# Nanobody design against bacterial ribosomal protein bL21

The starting design was a 123-residue nanobody (VHH) directed at bL21, a protein of the bacterial large ribosomal subunit. All structures and binding effects described here were predicted by computation, and none was measured.

Target sequence: MAYAVFKTGGKQYRVQAGDTIDVEKLSADVDSEVSFDEVLLVNDGSSTKVGAPVVDGATVKAKVVDQFRGKKVIAFKFKRRQGYHKTKGSRRHMTKLEITSIG

Starting nanobody: QVQLVETGGGLVQAGGSLRLSCAASGSTSNIFLMGWFRQAPGKEREFVATILWSSGSTYYADSVKGRFTISRDNGKNMVYLQMHSLKPEDTAIYYCAALALKSGSNEVDSVYWGQGTQVTVSS

The two are predicted to dock like this:
Amino acid sequence: MAYAVFKTGGKQYRVQAGDTIDVEKLSADVDSEVSFDEVLLVNDGSSTKVGAPVVDGATVKAKVVDQFRGKKVIAFKFKRRQGYHKTKGSRRHMTKLEITSIG
Amino acid sequence: QVQLVETGGGLVQAGGSLRLSCAASGSTSNIFLMGWFRQAPGKEREFVATILWSSGSTYYADSVKGRFTISRDNGKNMVYLQMHSLKPEDTAIYYCAALALKSGSNEVDSVYWGQGTQVTVSS
């Protein structure tokens, strides 16, 4: 089964066509297609190509399935001017993708 | 948390052979690819060979095709690089590398590197 490793949002993902993944927010509309050219590795089912740093001419394409907010993340900030410590929670904006093609 | 340890390096005459070993330990269940890279003095680290963990499919740099063979032990987290017909230009520190997924995820955890093993090929 073919797969690729690609980079988006500072993270890397191993995917096959048909996979659904959640990535850092992309500004594309739901139902639109997006393309990723930072492909680090492609396996076509019989051989593997490894990028230096990217595999030239390789692309991962995906359909945007949803734009949503992910799990709450707790961020700590040290404030020297105040004697209070506050726990600040936030939810990261995420984009759900369905991988449509590799290669 | 994956630890990689290379062994098998040394000094060899041109035309000779060596076999490098890489043992993976720690949280190894999510490793999907392992491979070898090398770095000669004054040069950038370069790709040598990879092996897919599940299928055993291999890929080689053009400079080593036909001379080097990457393999793995099915029952252990061991990867090997069998090197034949060694040339002085193969002199380098050889590094084992591994890619693993985060548990239950398509996200790659990180690239893990070993400490390296020196291969020196004398003319």

Residues are numbered sequentially along each chain, without an antibody numbering scheme.

The nanobody's CDR3 lay along a target strand, with backbone hydrogen bonds from Asn106 to target Arg14 and from Val108 to target Gln12. In CDR1, Phe32 rested against target Tyr3, Val5 and Arg14, and Leu33 against target Leu41. CDR2 and framework Phe47 covered the target's stretch from Ser46 to Val50.

A script chose the changes. Each mutant was compared with the working design, meaning the best one up to that point.

## 1. Tyr59Gln

Tyr59Gln, in CDR2, left the modelled interface about as good as before. The tyrosine had lain against target Thr48, Lys49 and Val50, whereas glutamine touched only Thr48 and hydrogen-bonded to its backbone. The new bond may have offset the lost packing. The starting design was retained.

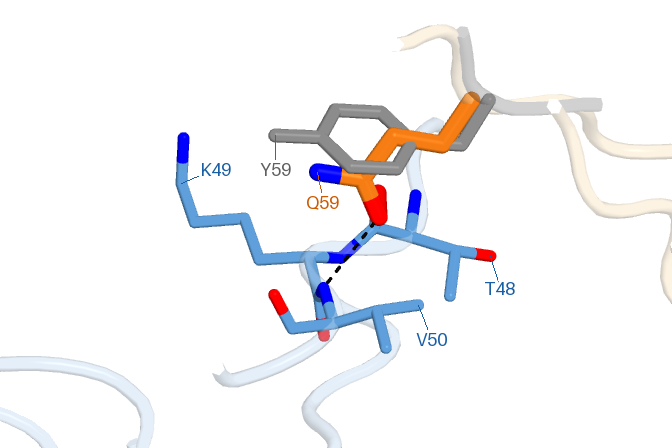
Tyr59Gln beside target Thr48, Lys49 and Val50, with the old side chain in gray, the new one in orange and target residues in blue. Throughout, dashed lines are the polar contacts of just the one model drawn; the text follows the consensus of the predictions, so the two can differ.

## 2. Glu107Met

With Glu107Met in CDR3, the modelled interface deteriorated. Glutamate had sat against target Lys11 and Tyr13, and the mutant could not be placed reliably. A negative charge may suit the neighborhood of that lysine, although no salt bridge had been seen. Glu107 stayed.

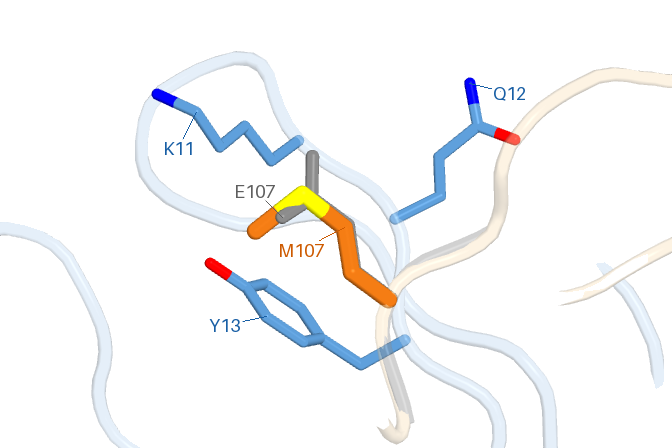
Glu107Met with target Lys11, Gln12 and Tyr13.

## 3. Leu101Glu

The CDR3 change Leu101Glu made the modelled interface deteriorate sharply. Leucine had packed against target Arg14. Glutamate could in principle pair with arginine, but no dependable binding pose emerged, so an opposite charge was evidently not enough. The change was dropped.

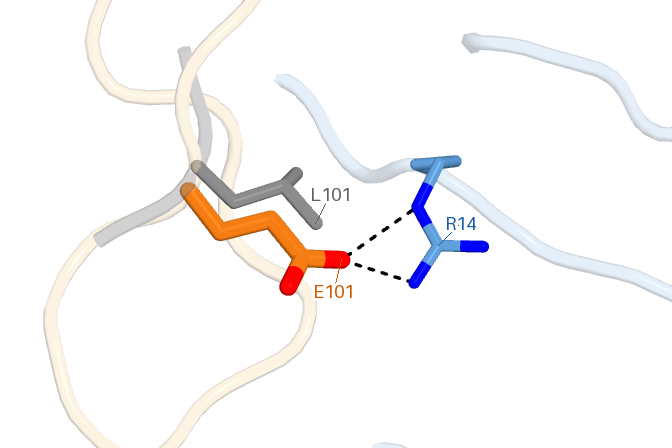
Leu101Glu with target Arg14.

## 4. Leu33Phe

Leu33Phe, in CDR1, improved the modelled interface. The ring kept leucine's contact with target Leu41, but the nanobody shifted. Its Phe47 gained target Thr48, while its Tyr59 left Thr48 for Asn43 and Ser46. Nanobody Phe32 lost target Val5, and Ser57 lost a hydrogen bond to the backbone of target Ser46.

The benefit may have come from a larger hydrophobic surface against Leu41, from the new pose, or from both. This mutant became the working design.

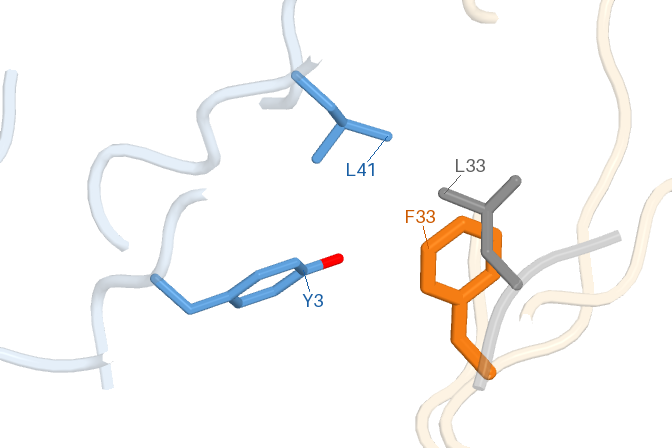
Leu33Phe with target Tyr3 and Leu41.

## 5. Leu101Val

A large deterioration of the modelled interface followed Leu101Val. Valine still touched target Arg14, as leucine had, so the contacts alone did not explain the result. Branching next to the backbone may have fitted this loop position poorly. Leucine was kept.

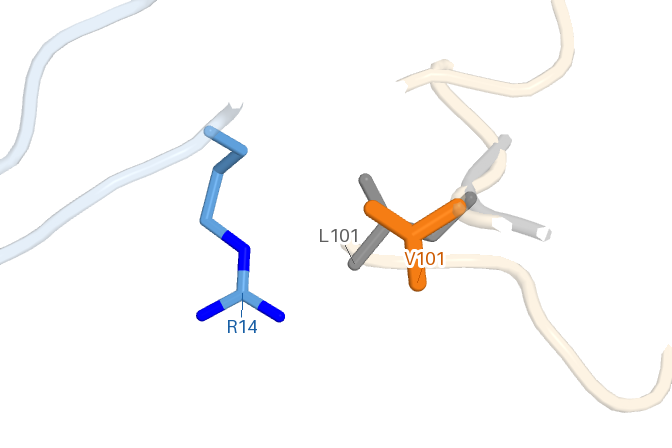
Leu101Val with target Arg14.

## 6. Leu99Val

When CDR3 received Leu99Val, the modelled interface deteriorated greatly. Leucine had only grazed target Val5, yet the shorter valine left the pose uncertain. Leu99 may therefore have helped to shape the loop or support neighboring side chains, and it was retained.

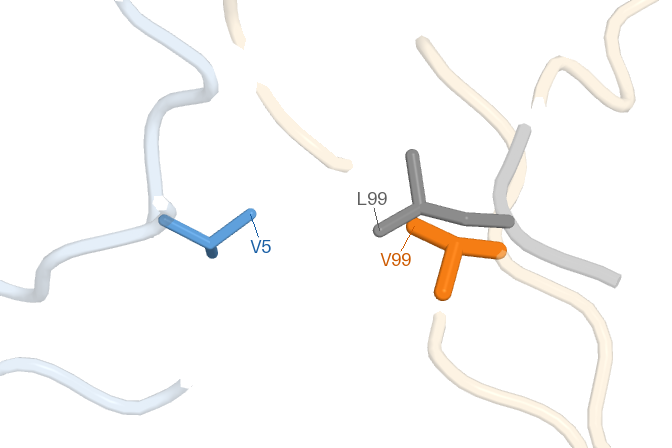
Leu99Val with target Val5.

## 7. Val108Asn

Val108Asn, also in CDR3, caused the modelled interface to deteriorate severely. Valine had packed against target Gln12 and Tyr13 while its backbone bonded to Gln12. The mutant had no trustworthy pose. Valine favors an extended strand conformation, and the polar asparagine probably supported both the pairing and the packing less well. The change was discarded.

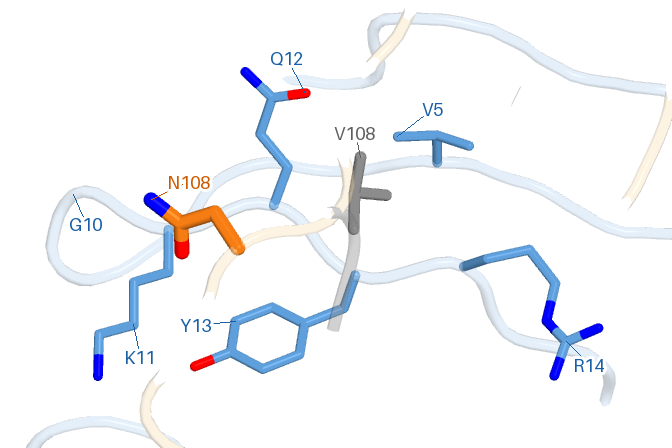
Val108Asn, laid onto the earlier design's pose, with target Val5 and Gly10 through Arg14.

## 8. Phe32Leu

The modelled interface deteriorated markedly with Phe32Leu in CDR1. The ring had contacted target Tyr3 and Arg14, and without it the nanobody's placement became unreliable. A flat aromatic face suits both tyrosine and arginine, which may be why hydrophobicity alone fell short. Phe32 remained.

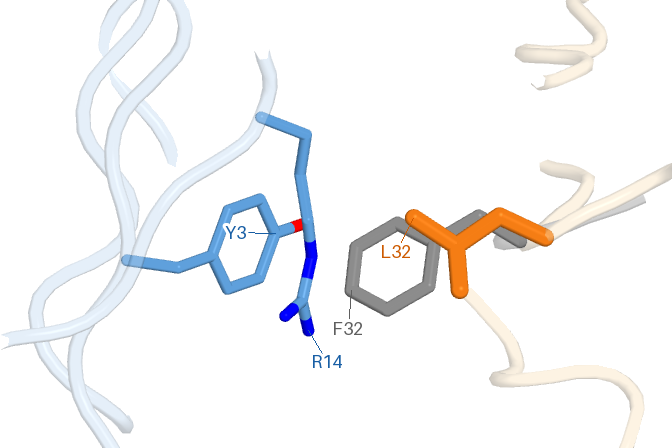
Phe32Leu with target Tyr3 and Arg14.

## 9. Tyr59Phe

Tyr59Phe made little difference to the modelled interface. Both rings lay against target Asn43, Gly45 and Ser46, suggesting that the hydroxyl contributed little in this pose. The working design kept tyrosine.

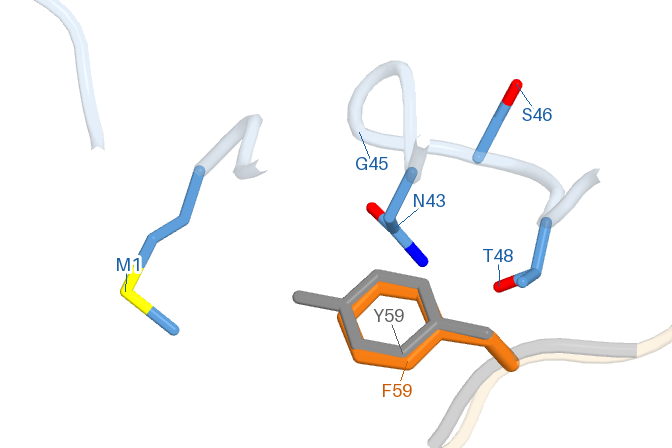
Tyr59Phe with target Asn43, Gly45, Ser46 and Thr48.

## 10. Phe32Tyr

After Phe32Tyr, the modelled interface was essentially unchanged. Tyrosine preserved the packing against target Tyr3 and Arg14. Together with the leucine mutant, this pointed to the ring as the important feature. The change was not adopted.

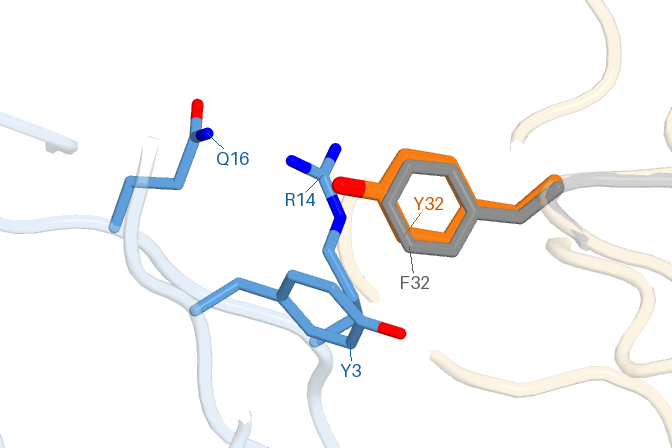
Phe32Tyr with target Tyr3, Arg14 and Gln16.

## 11. Asn106Phe

Asn106Phe, in CDR3, led the modelled interface to deteriorate. Besides pairing through its backbone, asparagine had used its side chain to hydrogen-bond to target Asp19 and the Arg14 backbone, and had touched Ile21. Phenylalanine kept the backbone pairing and packed against Asp19 and Ile21, but could not make the side-chain bonds. Their loss probably explained the decline, and Asn106 was kept.

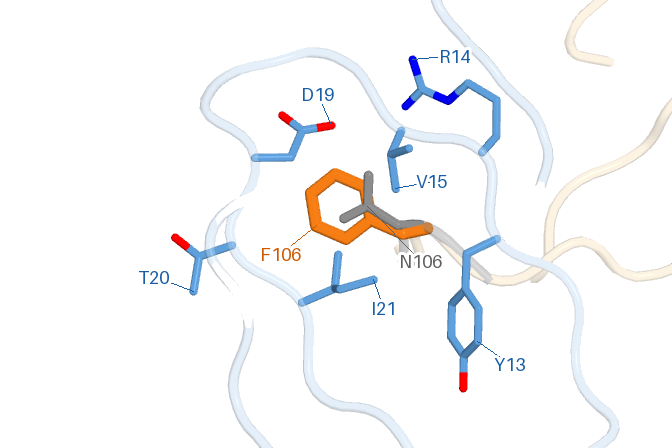
Asn106Phe with target Arg14, Asp19 and Ile21.

## 12. Asn106Arg

With Asn106Arg, the modelled interface deteriorated steeply. Although arginine might have paired with target Asp19, the complex could not be modelled with confidence. The site seemed to need a short polar group able to reach both Asp19 and the Arg14 backbone, which neither larger residue supplied. Asparagine again stayed.

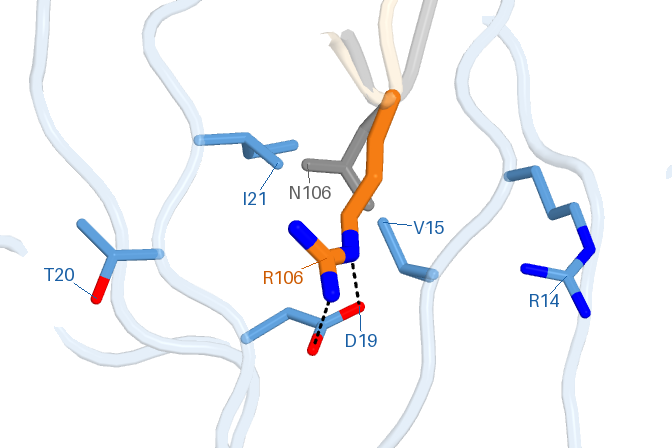
Asn106Arg with target Arg14, Asp19 and Ile21.

## 13. Tyr59Gln

Tyr59Gln, now made alongside Phe33, improved the modelled interface. Where tyrosine had only packed against target Asn43, Gly45 and Ser46, glutamine hydrogen-bonded to Asn43 and the Gly45 backbone while still touching Ser46. Elsewhere, nanobody Phe37 gained target Thr48, Leu99 and Val108 packed against target Val5, and Leu52 lost target Tyr3.

The same change had been neutral in the starting design. The shift that came with Phe33 had apparently brought position 59 opposite partners better suited to an amide. Gln59 joined Phe33 in the working design.

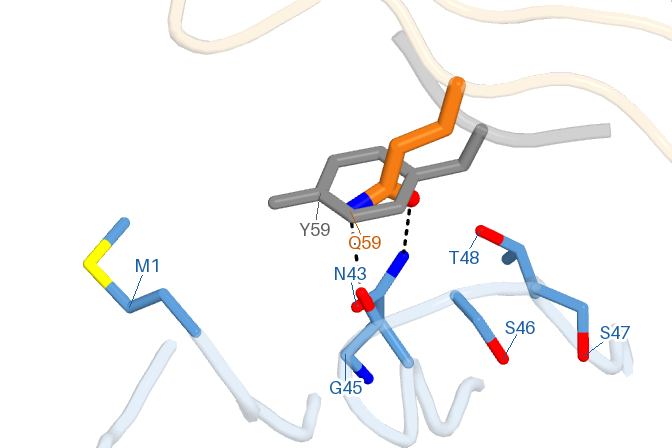
Tyr59Gln with target Asn43 and Gly45 through Thr48.

## 14. Val111Leu

The CDR3 change Val111Leu improved the modelled interface greatly. Valine had made no consistent contact with the target, whereas the longer leucine reached target Val50. It probably helped by covering more of that hydrophobic side chain. Leu111 was carried forward with Phe33 and Gln59.

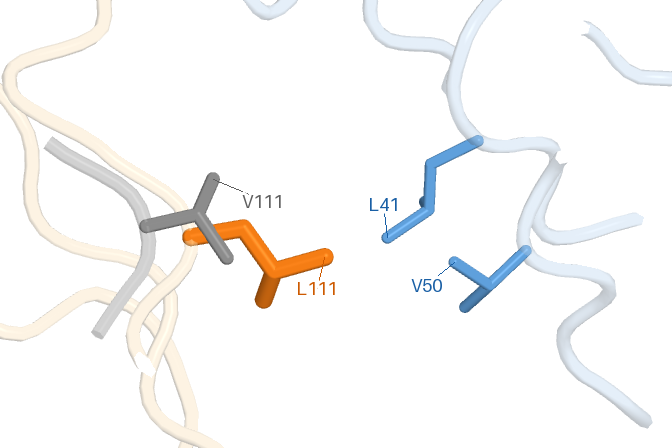
Val111Leu with target Leu41 and Val50.

## 15. Leu101Asp

The modelled interface held roughly steady with Leu101Asp. A salt bridge to target Arg14 replaced leucine's packing, and nanobody Leu111 also reached target Leu41. Aspartate, like leucine, branches one carbon farther out than valine and is shorter than glutamate, so shape may have mattered more than charge. That reading is tentative because the three substitutions were made in different working designs. Leu101 was retained.

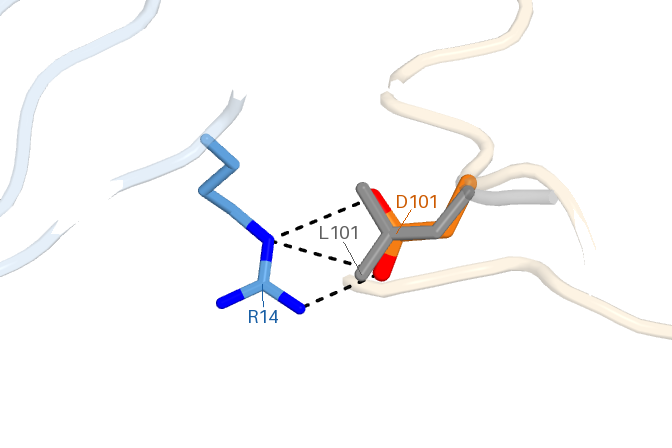
Leu101Asp with target Arg14.

## 16. Leu99Ile

Leu99Ile brought a large deterioration in the modelled interface. Leucine had by then packed against target Val5, but isoleucine only brushed target Leu41. Nanobody Phe33 lost Leu41 and Phe37 lost target Thr48. New contacts from Leu52 to target Tyr3 and from Gln59 to target Ser47 and Thr48 did not compensate. Since the two side chains are the same size, the branching pattern was the likely cause. The change was dropped.

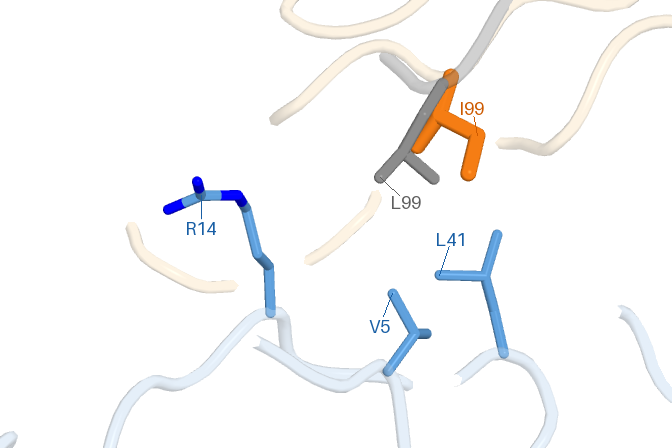
Leu99Ile with target Val5, Arg14 and Leu41.

## 17. Phe32Tyr

Repeated in the newer working design, Phe32Tyr left the modelled interface at about the same level. Either ring packed against target Tyr3 and Arg14, and an added contact between nanobody Phe33 and Tyr3 brought no clear benefit. Phenylalanine stayed.

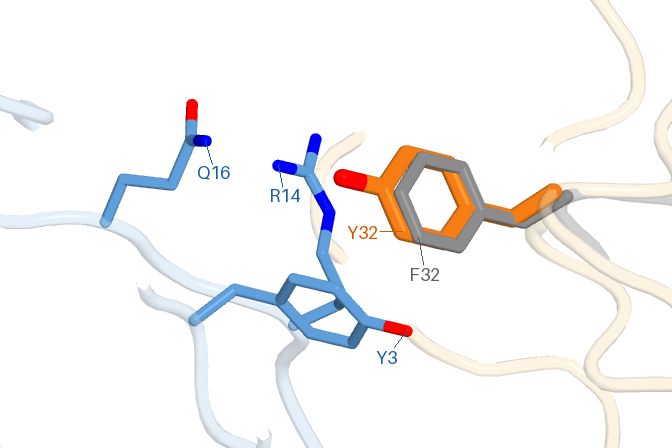
Phe32Tyr with target Tyr3, Arg14 and Gln16.

## 18. Leu99Tyr

Under Leu99Tyr, the modelled interface deteriorated heavily. Tyrosine kept target Val5 and added Leu41, while nanobody Phe32 gained Val5, and Phe33 and Phe47 gained target Val50. However, framework Phe37 and Phe47 both lost target Thr48, and Phe47 also lost Ser47. The bulky ring probably displaced this framework packing. With valine and isoleucine also unfavorable, the position appeared to need leucine's particular shape, and Leu99 was kept.

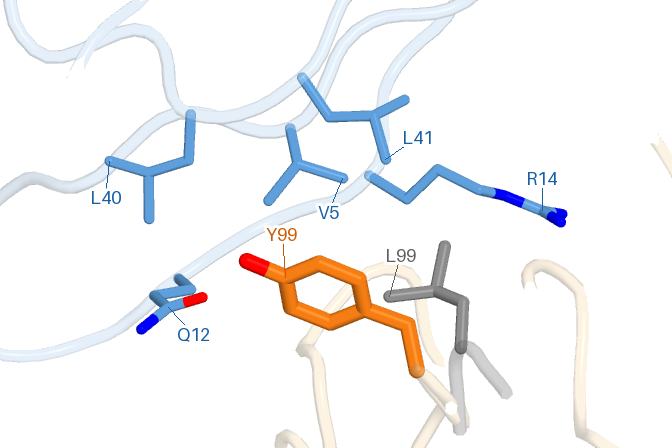
Leu99Tyr with target Val5, Arg14 and Leu41.

## The final design and what the target wants

The best design was mutant 14, which combined Leu33Phe, Tyr59Gln and Val111Leu. Its modelled interface was greatly improved over the start and was predicted with confidence.

Final nanobody: QVQLVETGGGLVQAGGSLRLSCAASGSTSNIFFMGWFRQAPGKEREFVATILWSSGSTQYADSVKGRFTISRDNGKNMVYLQMHSLKPEDTAIYYCAALALKSGSNEVDSLYWGQGTQVTVSS

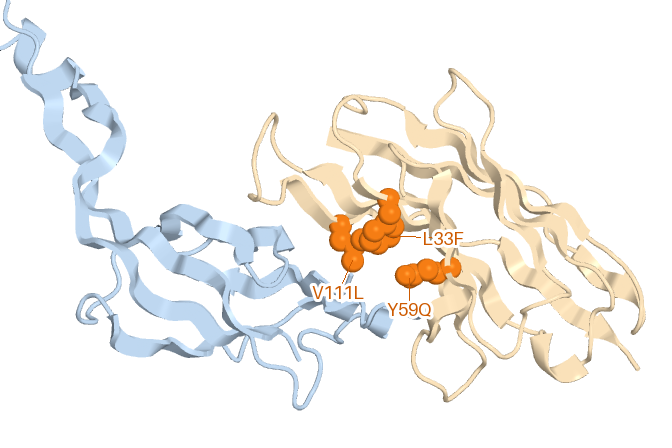
The final complex, with the target in pale blue, the nanobody in pale orange and the side chains that differ from the start as orange spheres.

The predictions favored a CDR3 paired with the target strand at Gln12 and Arg14. On the nanobody, this called for a short amide at 106 to bond with target Asp19 and the Arg14 backbone, glutamate at 107 beside target Lys11, and a strand-forming hydrophobic valine at 108. Around target Arg14, they favored phenylalanine or tyrosine at 32, which also met Tyr3, and leucine or aspartate at 101.

For the target's hydrophobic residues, the preferred partners were Leu99 at Val5, Phe33 at Leu41 and Leu111 at Val50. Framework Phe37, Phe47 and Trp113 covered target Ser47, Thr48 and Val50, although they were never varied. Glutamine at 59 suited target Asn43 and the Gly45 backbone, with an advantage seen only once Phe33 was present.

The predictions argued against removing the ring at 32, putting bulky residues at 106, or using methionine at 107 or asparagine at 108. They also disfavored valine or glutamate at 101 and every replacement tried for Leu99. Neither a complementary charge nor extra contacts guaranteed a better modelled interface, and the most useful side chains appeared to be those whose length and shape fitted the pose.